Scientist: The target is a bacterial clan AA aspartic protease.

Target sequence: MTGTEKYTFQYRQQNRRAVTIGEIRASVTLENSGDREDVHRGDRVEADVRRTTVEGVVDTGAVSLAIPDEIATELGLRYEGTRTVVYADERREERPVTKVTIEIGNLATWTEAIVGPAGSQVPIGQVVLAMLDLVADCRNRTLTPRHPEGPVLAIR

Starting minibinder: QYKDLRIEVDIEEVEERGGRKLVRIDFRVRDRDGETTDDSMLVYKEDAEDYVRRLRDNFERLAAEDF

In silico complex, binder last:
């Protein structure tokens, strides 16, 4: 399959998850995608790839990944524009956006992330869950691959 | 309370590794507010059709309000 395909989904957000459902947390590794590309080109050794492992929290009410400013700074990520963020209390704020590699288990993708304020959480939004084909099980508080023995989906 | 997620998927062969062809799958996701997200991943060409099908199924699943 090659070429351009367009899909449109109507997404209905009428159900909010009850607070009584267990919060899902997962270890995620974030890395500078440019450093990884430098490794592929032979211009950087693996040990010098800027990367960090943090605790993320699954947030199906979010579209995008978000990372706190100190993580973006630590990884040397460049800001590539801004996005208006609408919080649950309807407050609106403009936040920088960046690109980052996120790895969960042995799955990785290059994704856009909203840069949140210092000390903020790392919500794992719908796009990352869909792209890595991850199953969020709120009852058991797990985040697992839908096809654990399926093809490797993402190569850094 | 309704969101439209529009996803454009572009698939391009880019290189070979170990005798296997790779494709880059570029995603542009737009919501009804016009905001976009550009994401990318590499997969082996032989896996690309299954991957795109799974991706479409995943977004349909999320659009149904449950996960």
């Amino acid at each position: 399959m090659t070429g351009t395909e367009k899909y449109t989904f109507q997404y209905r957000q009428q159900n909010r998850r009850a607070v009584t459902i267990g919060e899902i947390r997962a270890s995620v590794t974030l890395e500078n995608s440019g450093d990884r590309e430098d490794v592929h080109r032979g211009d950087r050794v693996e040990a010098d790839v800027r990367r960090t492992t943090v605790e993320g929290v699954v947030d199906t009410g979010a579209v995008s990944l978000a990372i706190p400013d100190e993580i973006a700074t630590e990884l040397g990520l460049r800001y590539e524009g801004t996005r208006t963020v609408v919080y649950a209390d309807e407050r609106r704020e403009e936040r920088p956006v960046t690109k980052v590699t996120i790895e969960i288990g042995n799955l990785a993708t290059w994704t856009e992330a909203i840069v949140g304020p210092a000390g903020s959480q790392v919500p794992i939004g719908q796009v990352v869950l869909a792209m890595l084909d991850l199953v969020a099980d709120c009852r058991n508080r797990t985040l697992t691959p839908r096809h654990p023995e399926g093809p490797v989906l993402a190569i850094r | 309370q309704y969101k439209d997620l529009r996803i454009e998927v572009d698939i391009e062969e880019v290189e070979e590794r170990g005798g296997r062809k790779l494709v880059r799958i570029d995603f542009r996701v737009r919501d009804r507010d016009g905001e976009t997200t550009d994401d990318s991943m590499l997969v082996y060409k032989e896996d690309a059709e299954d991957y795109v099908r799974r991706l479409r199924d995943n977004f349909e699943r999320l659009a149904a309000e449950d996960f």

Colleague: All structures and binding effects here are predicted from computed models, not measured.

Scientist: Does the candidate with R6W and E49H enhance binding to the target?

Colleague: Yes, it enhances predicted binding and becomes the running best. On the binder's first strand, R6 rests against target T8, whereas W6 lies against Q10. In the helix, E49 only grazes target M1, and H49 finds no stable partner. The broad tryptophan ring may cover the target's strand better, but the substitutions come together, so neither earns the credit alone.

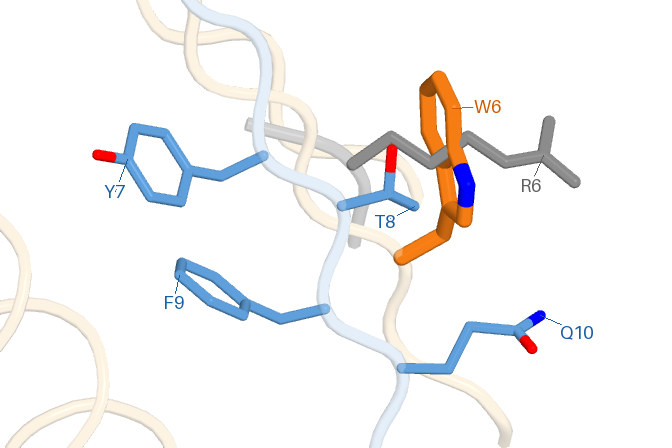
R6W near target T8 and Q10, with the old side chain gray, the new one orange and target residues blue. Throughout, dashed lines are the polar contacts of just the one model drawn; the description keeps to bonds found in a majority of the models.

Scientist: Is a candidate with F59A and L62Y worth pursuing?

Colleague: No, it is predicted to bind far worse, with no reliable placement on the target. In the running best, helix residue F59 touches target Y11, V127 and A130, while L62 meets Q126, L129 and A130. Alanine may leave a hole in this largely nonpolar patch, and tyrosine may crowd it.

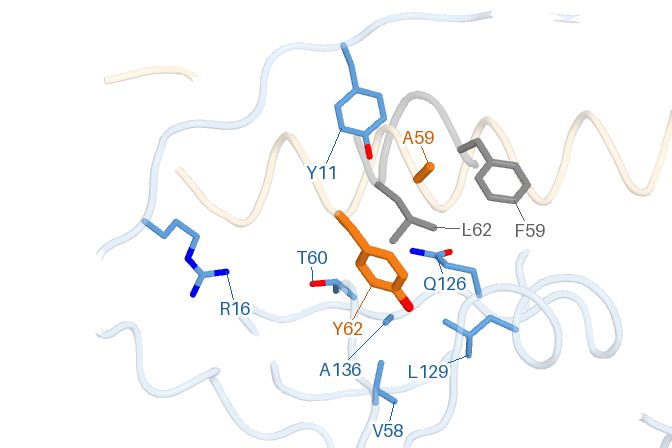
F59A and L62Y near target Y11, Q126 and L129.

Scientist: Will the target be bound less tightly after D4E and L5W?

Colleague: Yes, less tightly in the prediction, so both are dropped. On the first strand, E4 leans on target R12, which D4 hardly reaches. W5 keeps leucine's backbone hydrogen bond and side-chain contact with target Y11 and adds V63. Those extra contacts don't explain the decline.

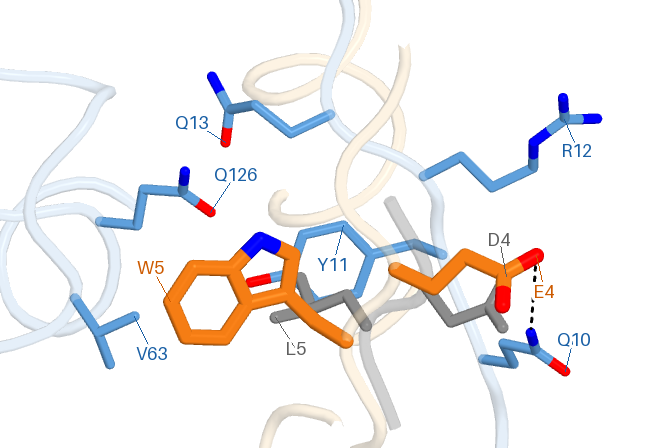
D4E and L5W near target Y11, R12 and V63.

Scientist: Consider I7D with L62S. Does that raise, lower or preserve binding?

Colleague: It lowers predicted binding sharply, and the complex becomes uncertain. Binder I7 pairs its backbone with target F9 and nestles against the F9 and Y11 rings. Aspartate would put a charge on that aromatic surface, while serine would remove most of L62's cover of the target helix. Either could be costly.

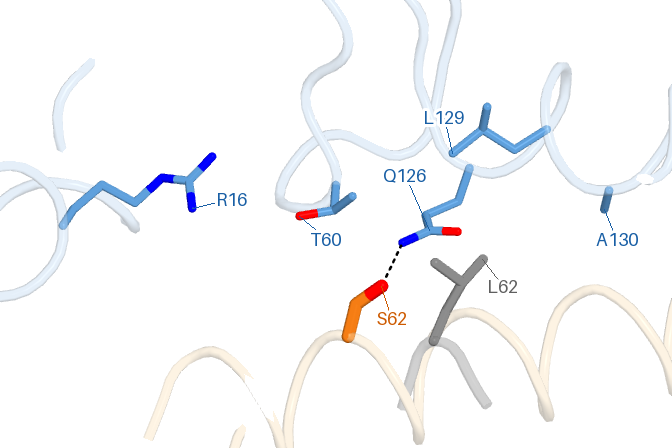
L62S near target Q126, L129 and A130.

Scientist: Do R54Y and A63P improve affinity?

Colleague: No, predicted affinity drops steeply, and no dependable binding arrangement emerges. In the binder's helix, R54 forms a salt bridge with target D133 and touches L153. A63 contacts target Y11 and shares a backbone hydrogen bond with Q14. Tyrosine cannot supply the charge, and proline tends to distort helices, so both are plausible causes.

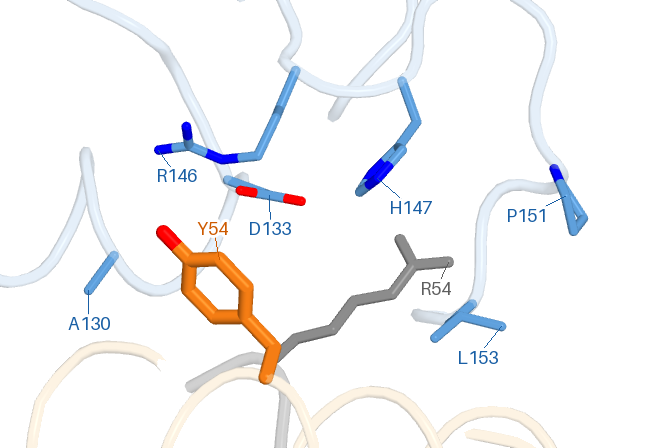
R54Y near target D133 and L153, with the variant laid onto the earlier design's pose.

Scientist: Would I7V and L55Y hurt how the binder sticks?

Colleague: Yes, they're predicted to hurt badly, leaving its position in doubt. Valine trims the binder side chain that meets target F9 and Y11. Helix residue L55 fits against target A130 and M131, where a larger, hydroxyl-bearing ring may lack room. The two effects can't be separated.

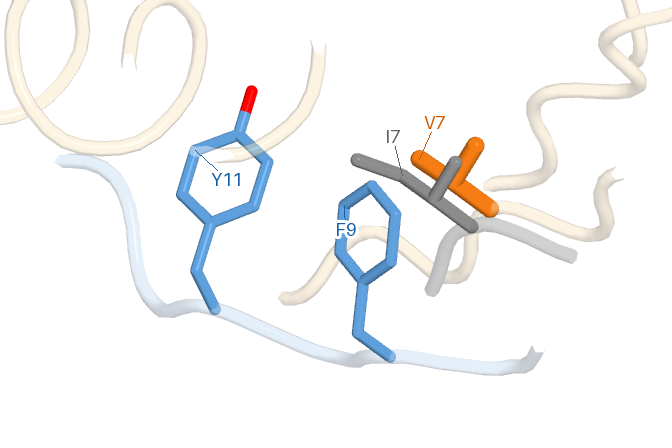
I7V beside target F9 and Y11.

Scientist: Does the candidate with I11L and D39A enhance binding?

Colleague: Yes, predicted binding improves, and both substitutions join the running best. On the first strand, L11 retains isoleucine's backbone bond to target E5 and contact with Y7. On the third, A39 gives up aspartate's hydrogen bonds to target T111 and E112 but still touches T111 and M131. Nearby, binder T37 gains contacts with target R83 and V127. Removing a charge beside methionine may outweigh the lost bonds, though I11L could also contribute.

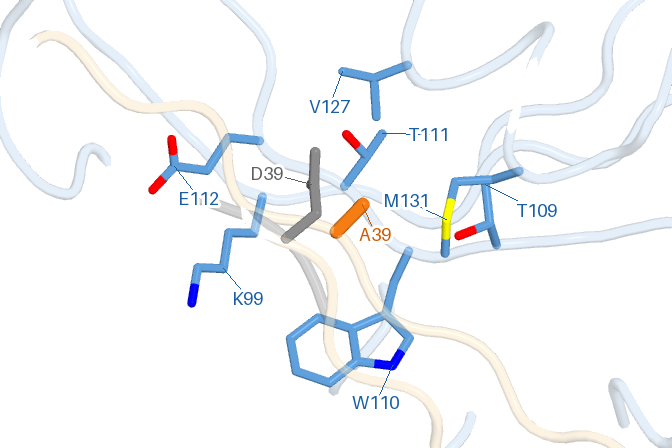
D39A near target T111, E112 and M131.

Scientist: Is V9L with D38N worth pursuing?

Colleague: Not for binding, which is predicted to be about unchanged, so the running best stays. Binder L9 keeps valine's backbone bond to target Y7 and contact with F9, and also reaches the Y7 side chain. On the third strand, N38 replaces an aspartate close to the like-charged target E112 and hydrogen-bonds to it. Both look helpful locally, yet bring no net gain.

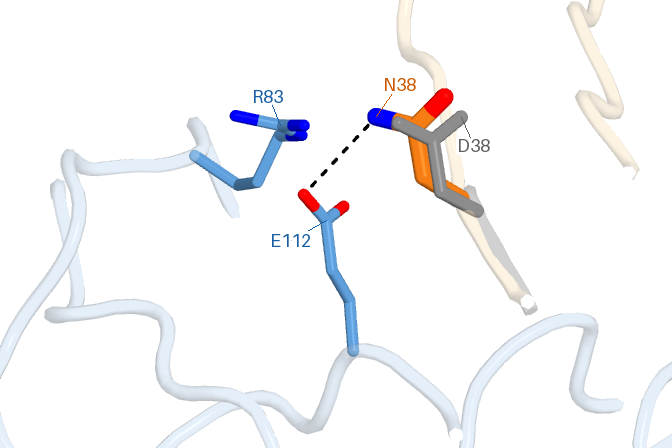
D38N near target R83 and E112.

Scientist: Will the target be bound less tightly after T37A and R61Y?

Colleague: Yes, far less tightly, according to the prediction. On the third strand, T37 hydrogen-bonds to target S64 and R83 and touches V127, while alanine, lacking the hydroxyl, only brushes them. In the helix, R61 lies against target R146 despite their shared charge, and Y61 makes no lasting contact. Either loss could matter.

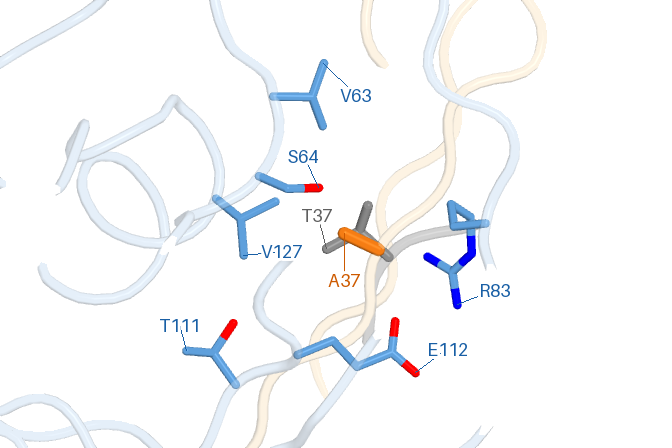
T37A near target S64, R83 and V127.

Scientist: Consider I25R with S40A. Does that raise, lower or preserve binding?

Colleague: It roughly preserves predicted binding, and neither is kept. Position 25, on the binder's second strand, scarcely reaches target M131 as either residue. On the third strand, A40 retains serine's hydrogen bonds to target T109 and W110 and its contact with W110. Those bonds use the binder's backbone, which probably makes the hydroxyl dispensable.

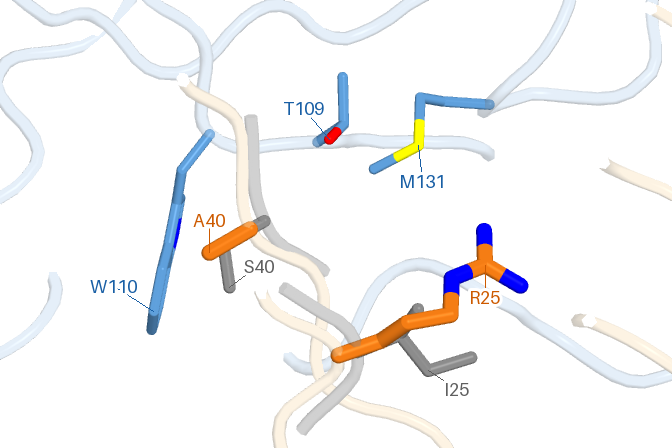
I25R and S40A near target T109, W110 and M131.

Scientist: Does R61Y on its own improve affinity?

Colleague: No, predicted affinity falls a long way. The tyrosine now touches target V135 as well as R146, but binder R54 loses its salt bridge to target D133, and binder V43 and Y51 lose contact with target L153 and M131, respectively. The ring may unsettle the helix. Since R61Y is this damaging alone, the earlier pair tells us little about T37A.

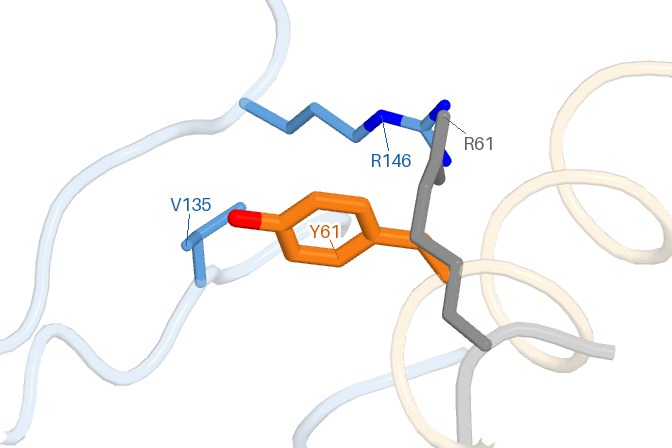
R61Y beside target V135 and R146.

Scientist: Would L5G hurt binding?

Colleague: No, it's predicted to help, actually, and G5 enters the running best. Glycine gives up leucine's contact with target Q13 but keeps the backbone bond to Y11. Binder D4 gains a hydrogen bond to target Q10, and binder V29 reaches target Y11, although some helix contacts go. Removing the side chain may let the neighboring residues settle closer.

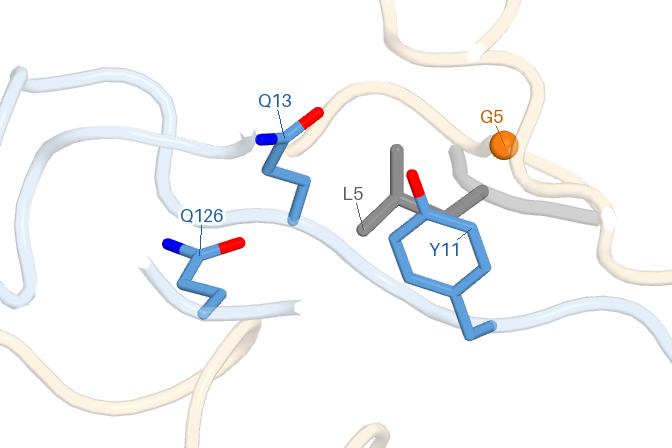
L5G near target Y11 and Q13.

Scientist: Does the candidate with Y2H and W6I enhance binding?

Colleague: No, it reduces predicted binding. In the binder's opening loop, Y2 lies along target R12, Q13 and Q14 and hydrogen-bonds to Q14, whereas H2 holds no steady contact. I6 loses tryptophan's contact with target Q10, and binder D4 lets go of Q10 too. Large aromatics seem to suit this stretch, though the blame can't be divided.

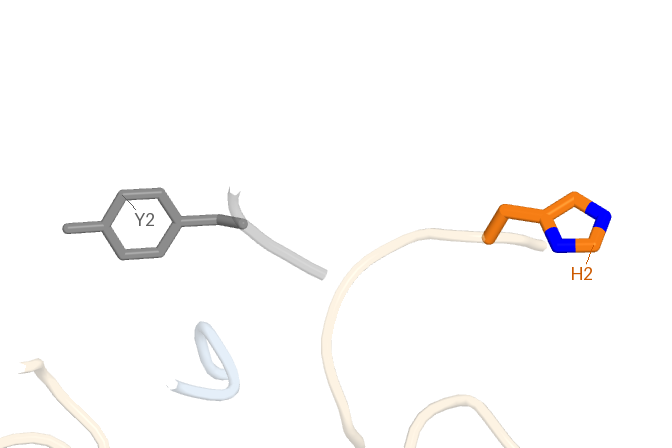
Y2H with the old binder laid onto the new pose, and no target residue close enough to be drawn.

Scientist: Is L22I worth pursuing?

Colleague: No, it binds worse in the prediction. On the second strand, isoleucine makes firmer contact with target I155 than leucine does, but binder R17 loses contact with target H40, and binder D66 with target Q14. Branching nearer the backbone might shift the fit, though the local contact offers no explanation.

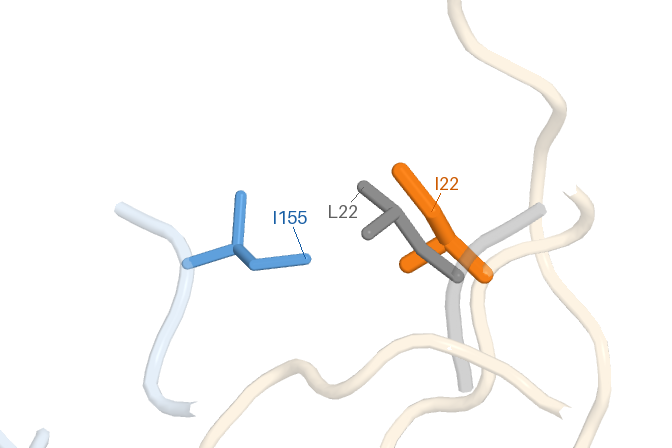
L22I beside target I155.

Scientist: Will the target be bound less tightly after G5Y?

Colleague: Yes, the prediction is for looser binding. Tyrosine keeps the backbone bond and adds side-chain contacts with target Y11 and V63, as tryptophan does here. New salt bridges appear elsewhere, but the D4 and V29 contacts gained with glycine vanish. With glycine ahead of both leucine and tyrosine, bulk here seems to get in the way.

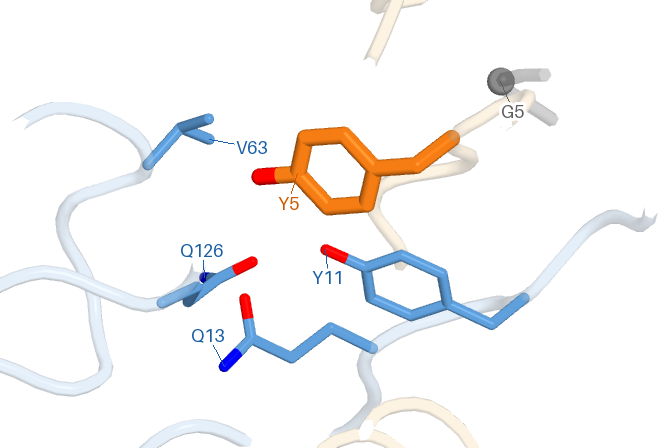
G5Y near target Y11 and V63.

Scientist: Consider E60R. Does it raise, lower or preserve binding?

Colleague: It preserves predicted binding, more or less, and isn't kept. Helix residue E60 only skims the target, while arginine hydrogen-bonds to the backbone of target Q10 and rests against Y11. Other contacts come and go, perhaps cancelling any benefit.

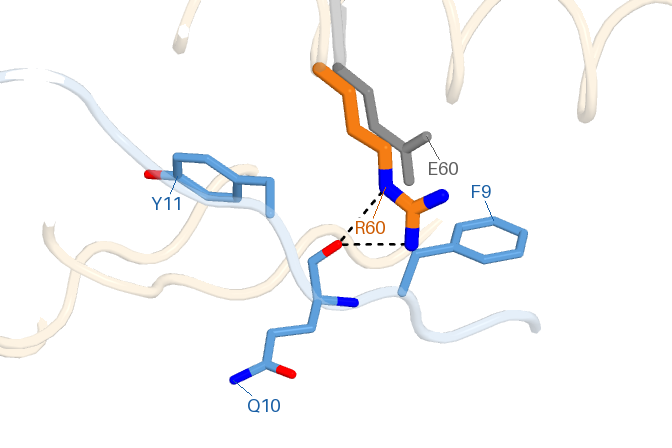
E60R near target F9, Q10 and Y11.

Scientist: Which design is best overall?

Colleague: The one carrying L5G, R6W, I11L, D39A and E49H. It is predicted to bind far better than the start, with a confidently modelled interface in which binder H49 now hydrogen-bonds to target E5 and Y7.

Final sequence: QYKDGWIEVDLEEVEERGGRKLVRIDFRVRDRDGETTDASMLVYKEDAHDYVRRLRDNFERLAAEDF

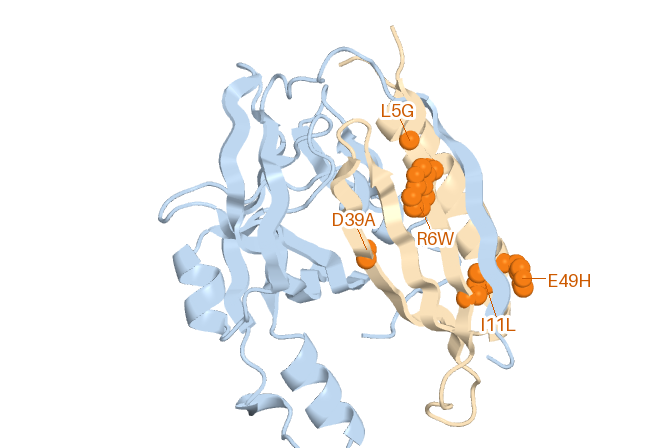
The final complex, with the target pale blue, the binder pale orange and side chains that differ from the start as orange spheres.

Scientist: What does this target want from a binder?

Colleague: The predictions favor backbone pairing along two target strands. Binder positions 3, 5, 7, 9 and 11 pair with the stretch from target Q13 to E5, while 38 and 40 pair with target E112 and W110. Along the first, they favor glycine at 5, large aromatics at 2 and 6, and isoleucine at 7 against target F9 and Y11. Along the second, a small nonpolar residue suits 39, beside target M131, and serine or alanine serves at 40.

On the binder's helix, they favor keeping hydrophobic L55, F59 and L62 against the target helix around A130, with R54 paired to target D133 and arginine retained at 61. Apart from position 5 and R61, these side-chain preferences rest on paired substitutions and are less certain.

The predictions most clearly disfavor bulk at 5, tyrosine at 61 and isoleucine at 22. More tentatively, they argue against a charge at 7, proline at 63, and shrinking or enlarging the helix's hydrophobic side chains. An added contact is no guarantee of better predicted binding, especially when others are lost in exchange.